Mutating a minibinder against GTP pyrophosphokinase rsh from Bacillota

Target sequence: MEEMRTKEKQILYDQALYEKAYEFAKEKHGTQKRIGGDPYITHPVAVADILKKEGYDIEYQIVALFHDLLEDTDATEDEIRSIAGEEVLQAVKLLTKEKGYDMQTYVTRIRQNPIAYAVKGADRLHNLRTASCTSRHFRQKYITETETWYLSFRPDIPAEVEKLKQTLTDENTDNRFSQASSE

Starting binder: QPPPPGSIEARRRAYRREKQLARRAYYLALRRAQELARASGNPRLADEIEAELAEGYDTDDFIEPTEV

Every structure and outcome here is a computed prediction, and none is a laboratory measurement.

1. What does Glu9→Met do in the binder's first helix? Glu9 has no dependable contacts, since the starting design has no reliably modelled position on the target. Result: Predicted affinity is lower. The pose remains uncertain, so contacts cannot explain why. The starting sequence remains the working design.

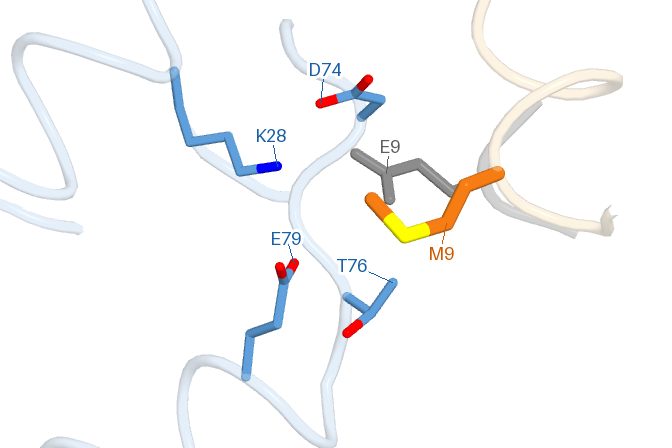
Glu9→Met, with the old binder overlaid on the new pose, the old side chain gray, the new orange, and target Lys28, Asp74, Thr76 and Glu79 blue. Here and below, any dashes link polar atoms that lie close in one sampled model; only those that persist from model to model count as bonds in the text.

2. How does Gln20→Arg, in the same helix, fare? Gln20 likewise has no trustworthy contacts. Result: The binder is predicted to bind far more tightly and becomes the working design. It now docks convincingly, with Arg20 hydrogen-bonding to the backbone of target Glu71 and lying against Asp72. A positive hydrogen-bond donor probably suits this acidic loop.

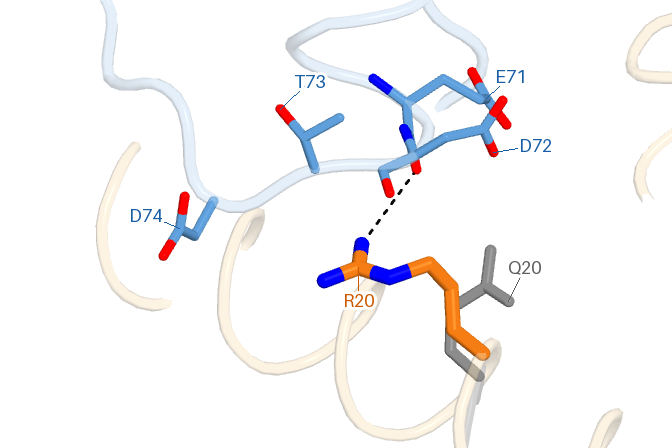
Gln20→Arg beside target Glu71, Asp72, Thr73 and Asp74.

3. What about Arg20→Lys, replacing the side chain that meets target Glu71 and Asp72? Result: Predicted affinity is far lower, and Arg20 stays. The model no longer settles on a pose. Charge alone seems insufficient, and arginine's broad, flat guanidinium group may be what matters.

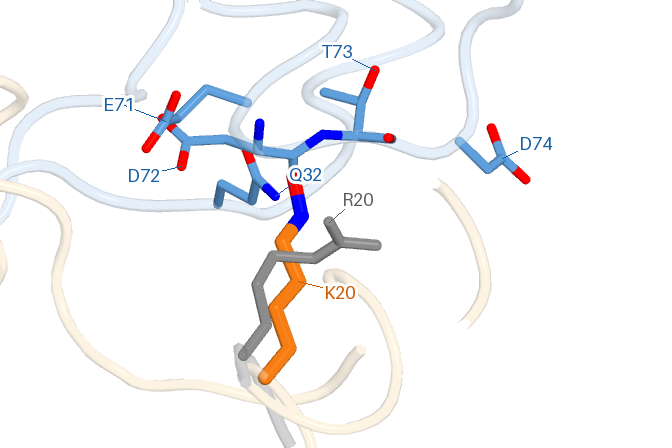
Arg20→Lys near target Gln32, Glu71 and Asp72.

4. What follows from Asp61→Lys in the binder's loop? Asp61 hydrogen-bonds through its backbone to target Tyr40 and sits near the similarly charged Asp68, Glu71 and Asp72. Result: Predicted binding is essentially unchanged, so Asp61 stays. Lys61 forms salt bridges with Glu71 and Asp72 but loses the Tyr40 bond, which may offset them.

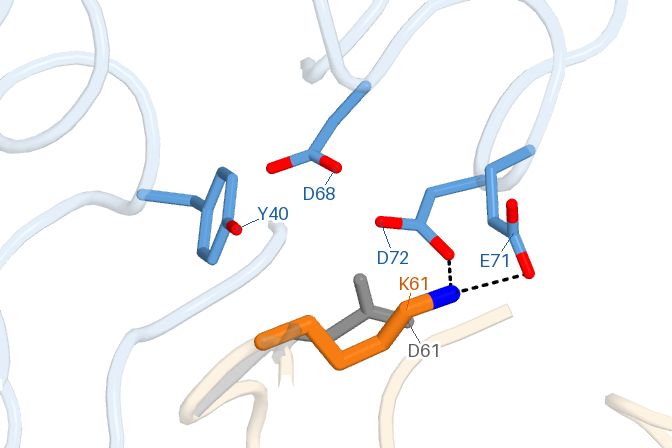
Asp61→Lys with target Tyr40, Asp68, Glu71 and Asp72.

5. What does Thr59→Ser do? This loop threonine touches target Phe138, Lys141 and Tyr142 and hydrogen-bonds to Glu145. Result: The mutation is predicted to be harmless, but is not adopted. Serine keeps all but the Lys141 contact, suggesting that threonine's methyl group adds little here.

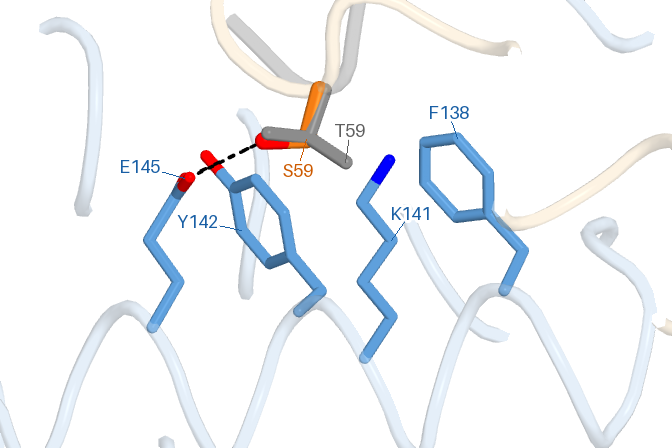
Thr59→Ser with target Phe138, Lys141, Tyr142 and Glu145.

6. How do Asp60→Asn and Phe62→Tyr act together in the loop? Asp60 forms salt bridges with target Lys97, Lys120 and Arg124. Phe62 nestles among target Arg34, Asn127, Ala131, Thr134, Phe138 and Tyr142. Result: The pair is predicted to impair binding and is dropped. Tyr62 adds a hydrogen bond to the Asn127 backbone, while Asn60 loses the salt bridges. Lost charge pairing is a plausible cause, though neither mutation is tested alone.

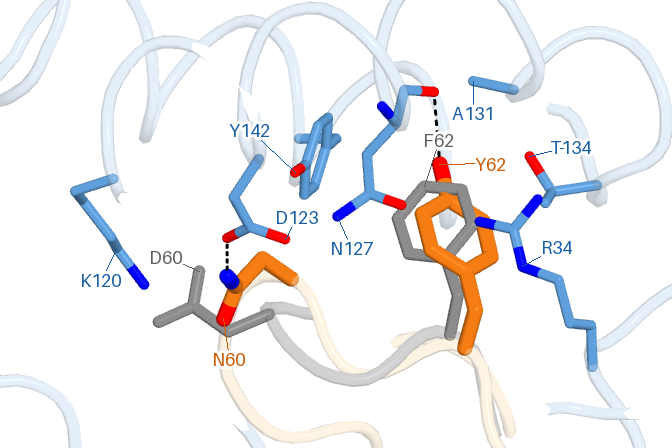
Asp60→Asn and Phe62→Tyr with target Arg34, Lys120, Asp123, Asn127 and Tyr142.

7. What happens with Asp61→Asn, where aspartate bonds to target Tyr40 beside the acidic patch? Result: Predicted affinity holds steady, and the working design stands. Asn61 hydrogen-bonds to Asp72 but loses the Tyr40 bond. Removing the negative charge is apparently not enough.

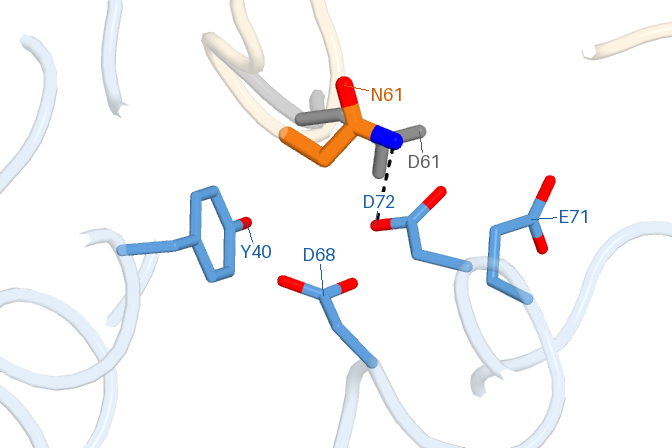
Asp61→Asn with target Tyr40, Asp68, Glu71 and Asp72.

8. Does Ile63→Met make a difference? This loop isoleucine rests against target Gln32, Tyr40 and Asp72. Result: The swap is predicted to be harmless, and Ile63 stays. Methionine touches the same residues, so either hydrophobic shape seems to fit.

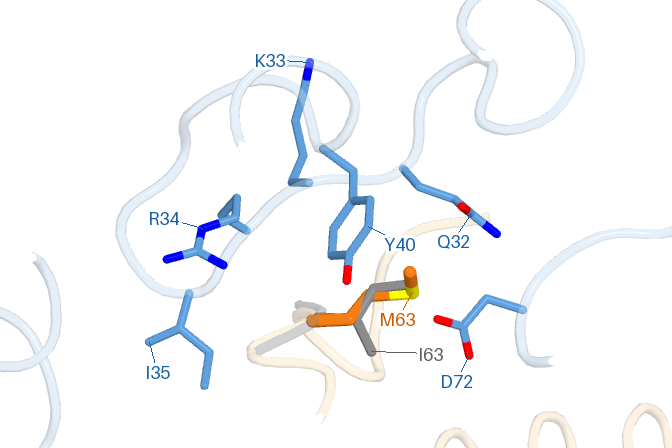
Ile63→Met with target Gln32, Tyr40 and Asp72.

9. What comes of Ala54→Leu with Glu64→Ile? Ala54, in the second helix, touches target His137 and Phe138, and its backbone bonds to Lys141. Glu64, in the loop, pairs backbone to backbone with target Lys33. Result: Predicted binding is about the same, and neither is kept. Leu54 trades alanine's contacts for Ser135, while Ile64 retains the pairing and also touches Arg34 and Ile35. Gains and losses may cancel.

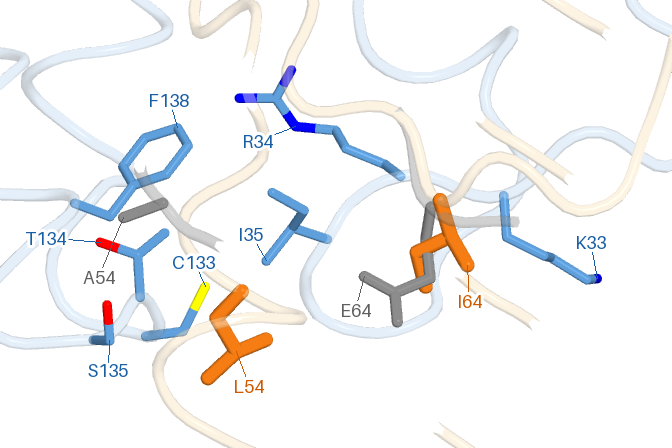
Ala54→Leu and Glu64→Ile with target Lys33, Arg34, Ile35, Ser135 and Phe138.

10. How does Asp61→Ser fare, between target Tyr40 and the acidic residues that aspartate faces? Result: It is predicted to improve binding and joins the working design. Ser61 keeps the backbone bond to Tyr40, rests against that residue and hydrogen-bonds to Asp72. Its small size may let it shed the repulsion while holding Tyr40, which lysine and asparagine do not manage.

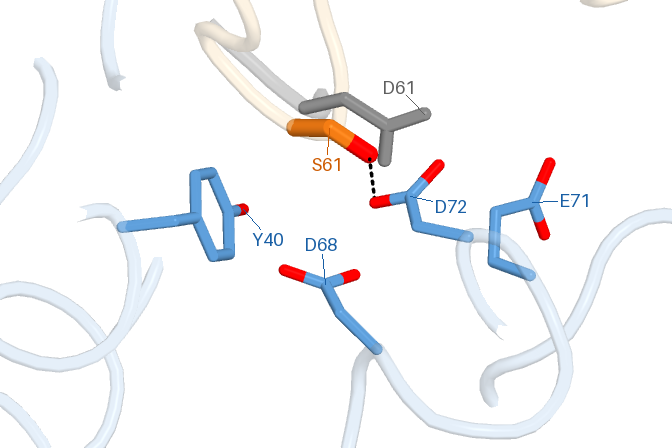
Asp61→Ser with target Tyr40, Asp68, Glu71 and Asp72.

11. What do Ala54→Tyr and Val68→Gln do? Ala54 now touches target His137, and Val68, at the binder's end, only grazes target Gln32. Result: This variant is predicted to bind more weakly and is set aside. Tyr54 leaves His137 for Ile35, Ser135 and Phe138, and Gln68 brushes Thr31. Binder Ser61 and Ile63 lose packing against Tyr40 and Gln32, respectively. The bulky ring may shift the loop, but the two effects cannot be separated.

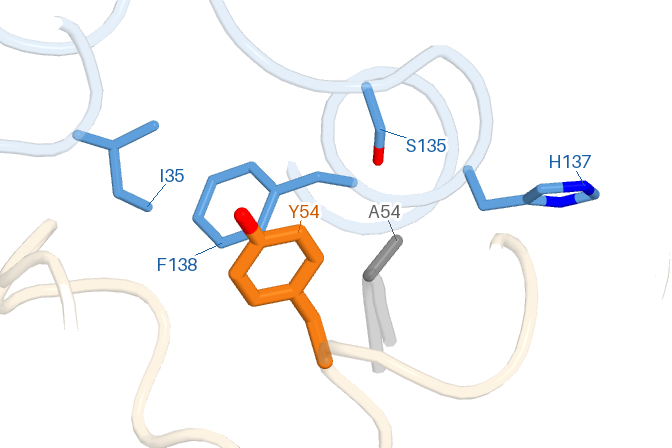
Ala54→Tyr with target Ile35, Ser135, His137 and Phe138.

12. What is the effect of Phe62→Trp? Phe62 occupies the pocket lined by target Arg34, Asn127, Ala131, Phe138 and Tyr142, and pairs its backbone with Ile35. Result: It is predicted to be harmful, so Phe62 stays. Trp62 adds contacts with Ile35 and Thr134, but binder Ser61 loses its hold on Tyr40, and binder Glu64 its bond to target Gly36. The larger ring probably displaces its neighbors.

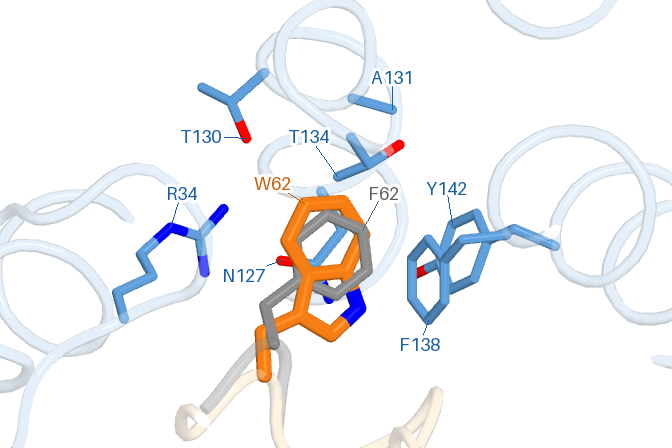
Phe62→Trp with target Arg34, Asn127, Ala131, Thr134, Phe138 and Tyr142.

13. And Asn42→Asp with Phe62→Met? Asn42 lies in a binder loop without lasting target contact, while Phe62 fills the pocket just described. Result: Predicted affinity is lower, and the pair is discarded. Asp42 also makes no lasting contact. Met62 keeps target Arg34, Ile35, Asn127 and Phe138 but misses Ala131 and Tyr142. Looser packing or the added charge could be responsible.

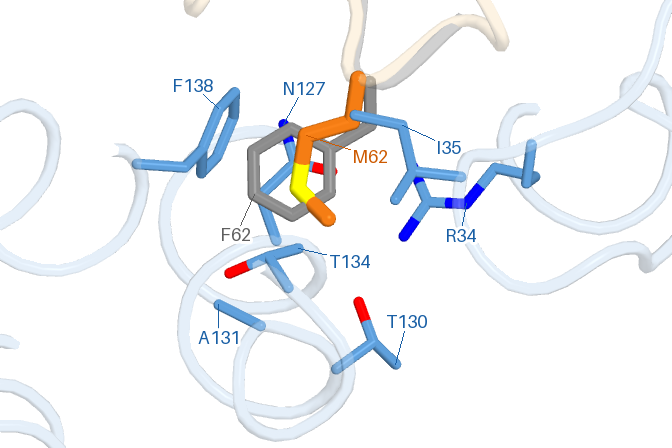
Phe62→Met with target Arg34, Ile35, Asn127, Ala131 and Phe138.

14. What does Glu67→Trp do in the binder's tail? Glu67 touches target Gln32 and hydrogen-bonds to the Lys33 backbone. Result: The mutation is predicted to impair binding and is not kept. Trp67 still touches Gln32, but the hydrogen bond goes, as does some packing by binder Ser61, Ile63 and Glu64. That bond may steady the tail.

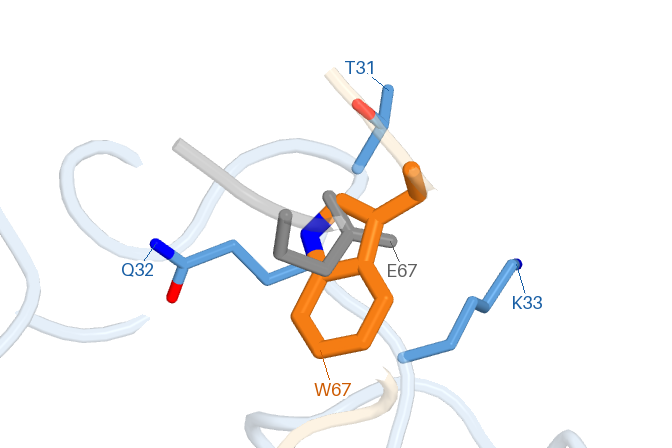
Glu67→Trp with target Thr31, Gln32 and Lys33.

15. How does Glu67→Ala compare, at the same contact with target Gln32 and Lys33? Result: This binder is also predicted to bind more weakly, so Glu67 remains. Ala67 touches both residues without the hydrogen bond. Large and small replacements both lose it, which points to the carboxylate's importance.

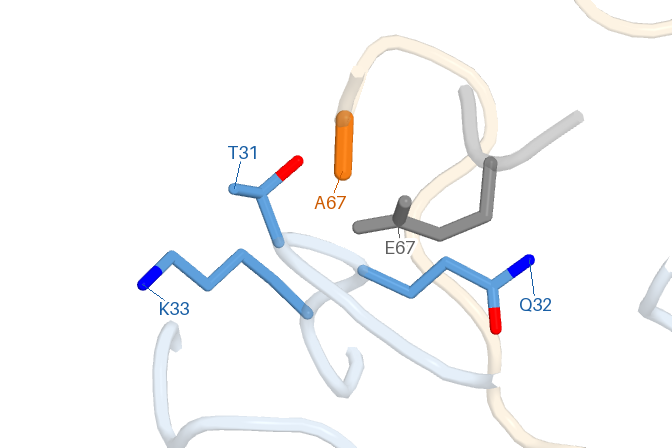
Glu67→Ala, with the old binder overlaid on the new pose, beside target Thr31, Gln32 and Lys33.

16. What happens when Thr59→Ser and Phe62→Met are combined? Thr59 contacts target Phe138, Lys141, Tyr142 and Glu145, and Phe62 sits in the adjoining pocket. Result: The pair is predicted to be helpful and enters the working design. Ser59 has no persistent target contact, while Met62 keeps phenylalanine's partners except Tyr142. Binder Asp60 gains a backbone bond to target Asn127, and binder Glu50 packs against target Ser135, though other contacts fade. The loop may settle differently, but the contacts do not clearly explain the gain. Given rounds 5 and 13, neither mutation can take the credit alone.

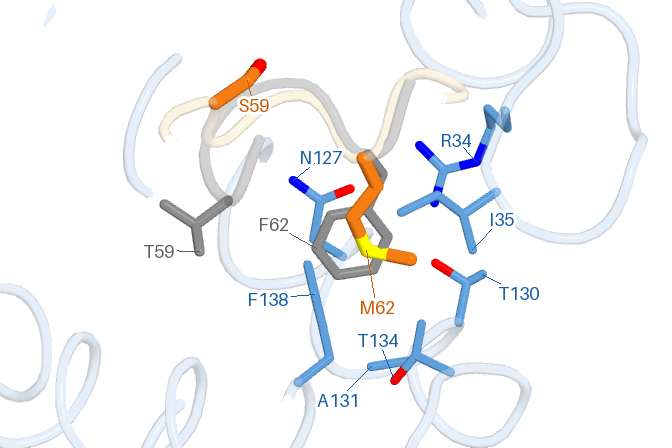
Thr59→Ser and Phe62→Met with target Arg34, Ile35, Asn127, Ala131 and Phe138.

The best design carries Gln20→Arg, Thr59→Ser, Asp61→Ser and Phe62→Met. It has a confidently modelled interface and far higher predicted affinity than the start.

Final binder: QPPPPGSIEARRRAYRREKRLARRAYYLALRRAQELARASGNPRLADEIEAELAEGYDSDSMIEPTEV

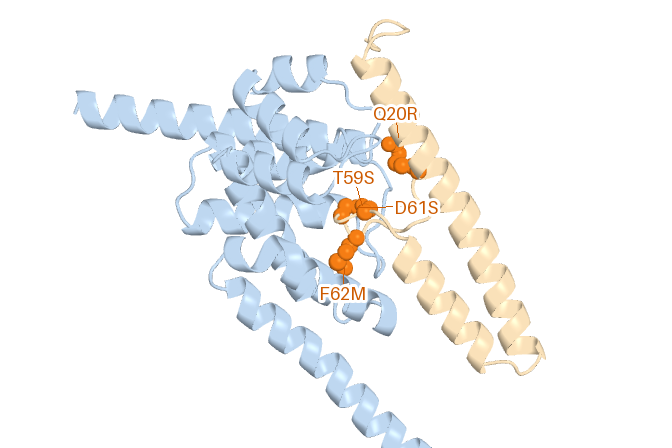
The final complex, with the target pale blue, the binder pale orange and the mutated side chains as orange spheres.

For this target, the predictions favor arginine at binder position 20, against the acidic Glu71–Asp72 loop, where glutamine or lysine leaves the pose uncertain. The binder's long loop carries much of the remaining interface. Position 60 appears to suit an acid facing target Lys97, Lys120 and Arg124, and position 61 a small, neutral serine between target Tyr40 and Asp72. Position 62 suits a moderately sized hydrophobic residue, with methionine favored alongside Ser59. Position 63 accepts isoleucine or methionine, and position 67 prefers glutamate bonded to the target's Lys33 backbone.

The predictions argue against tryptophan at 62 and, less certainly, tyrosine at 54 or neutralizing Asp60. Extra contacts bring no reliable benefit when the loop loses its hold elsewhere, particularly on target Tyr40.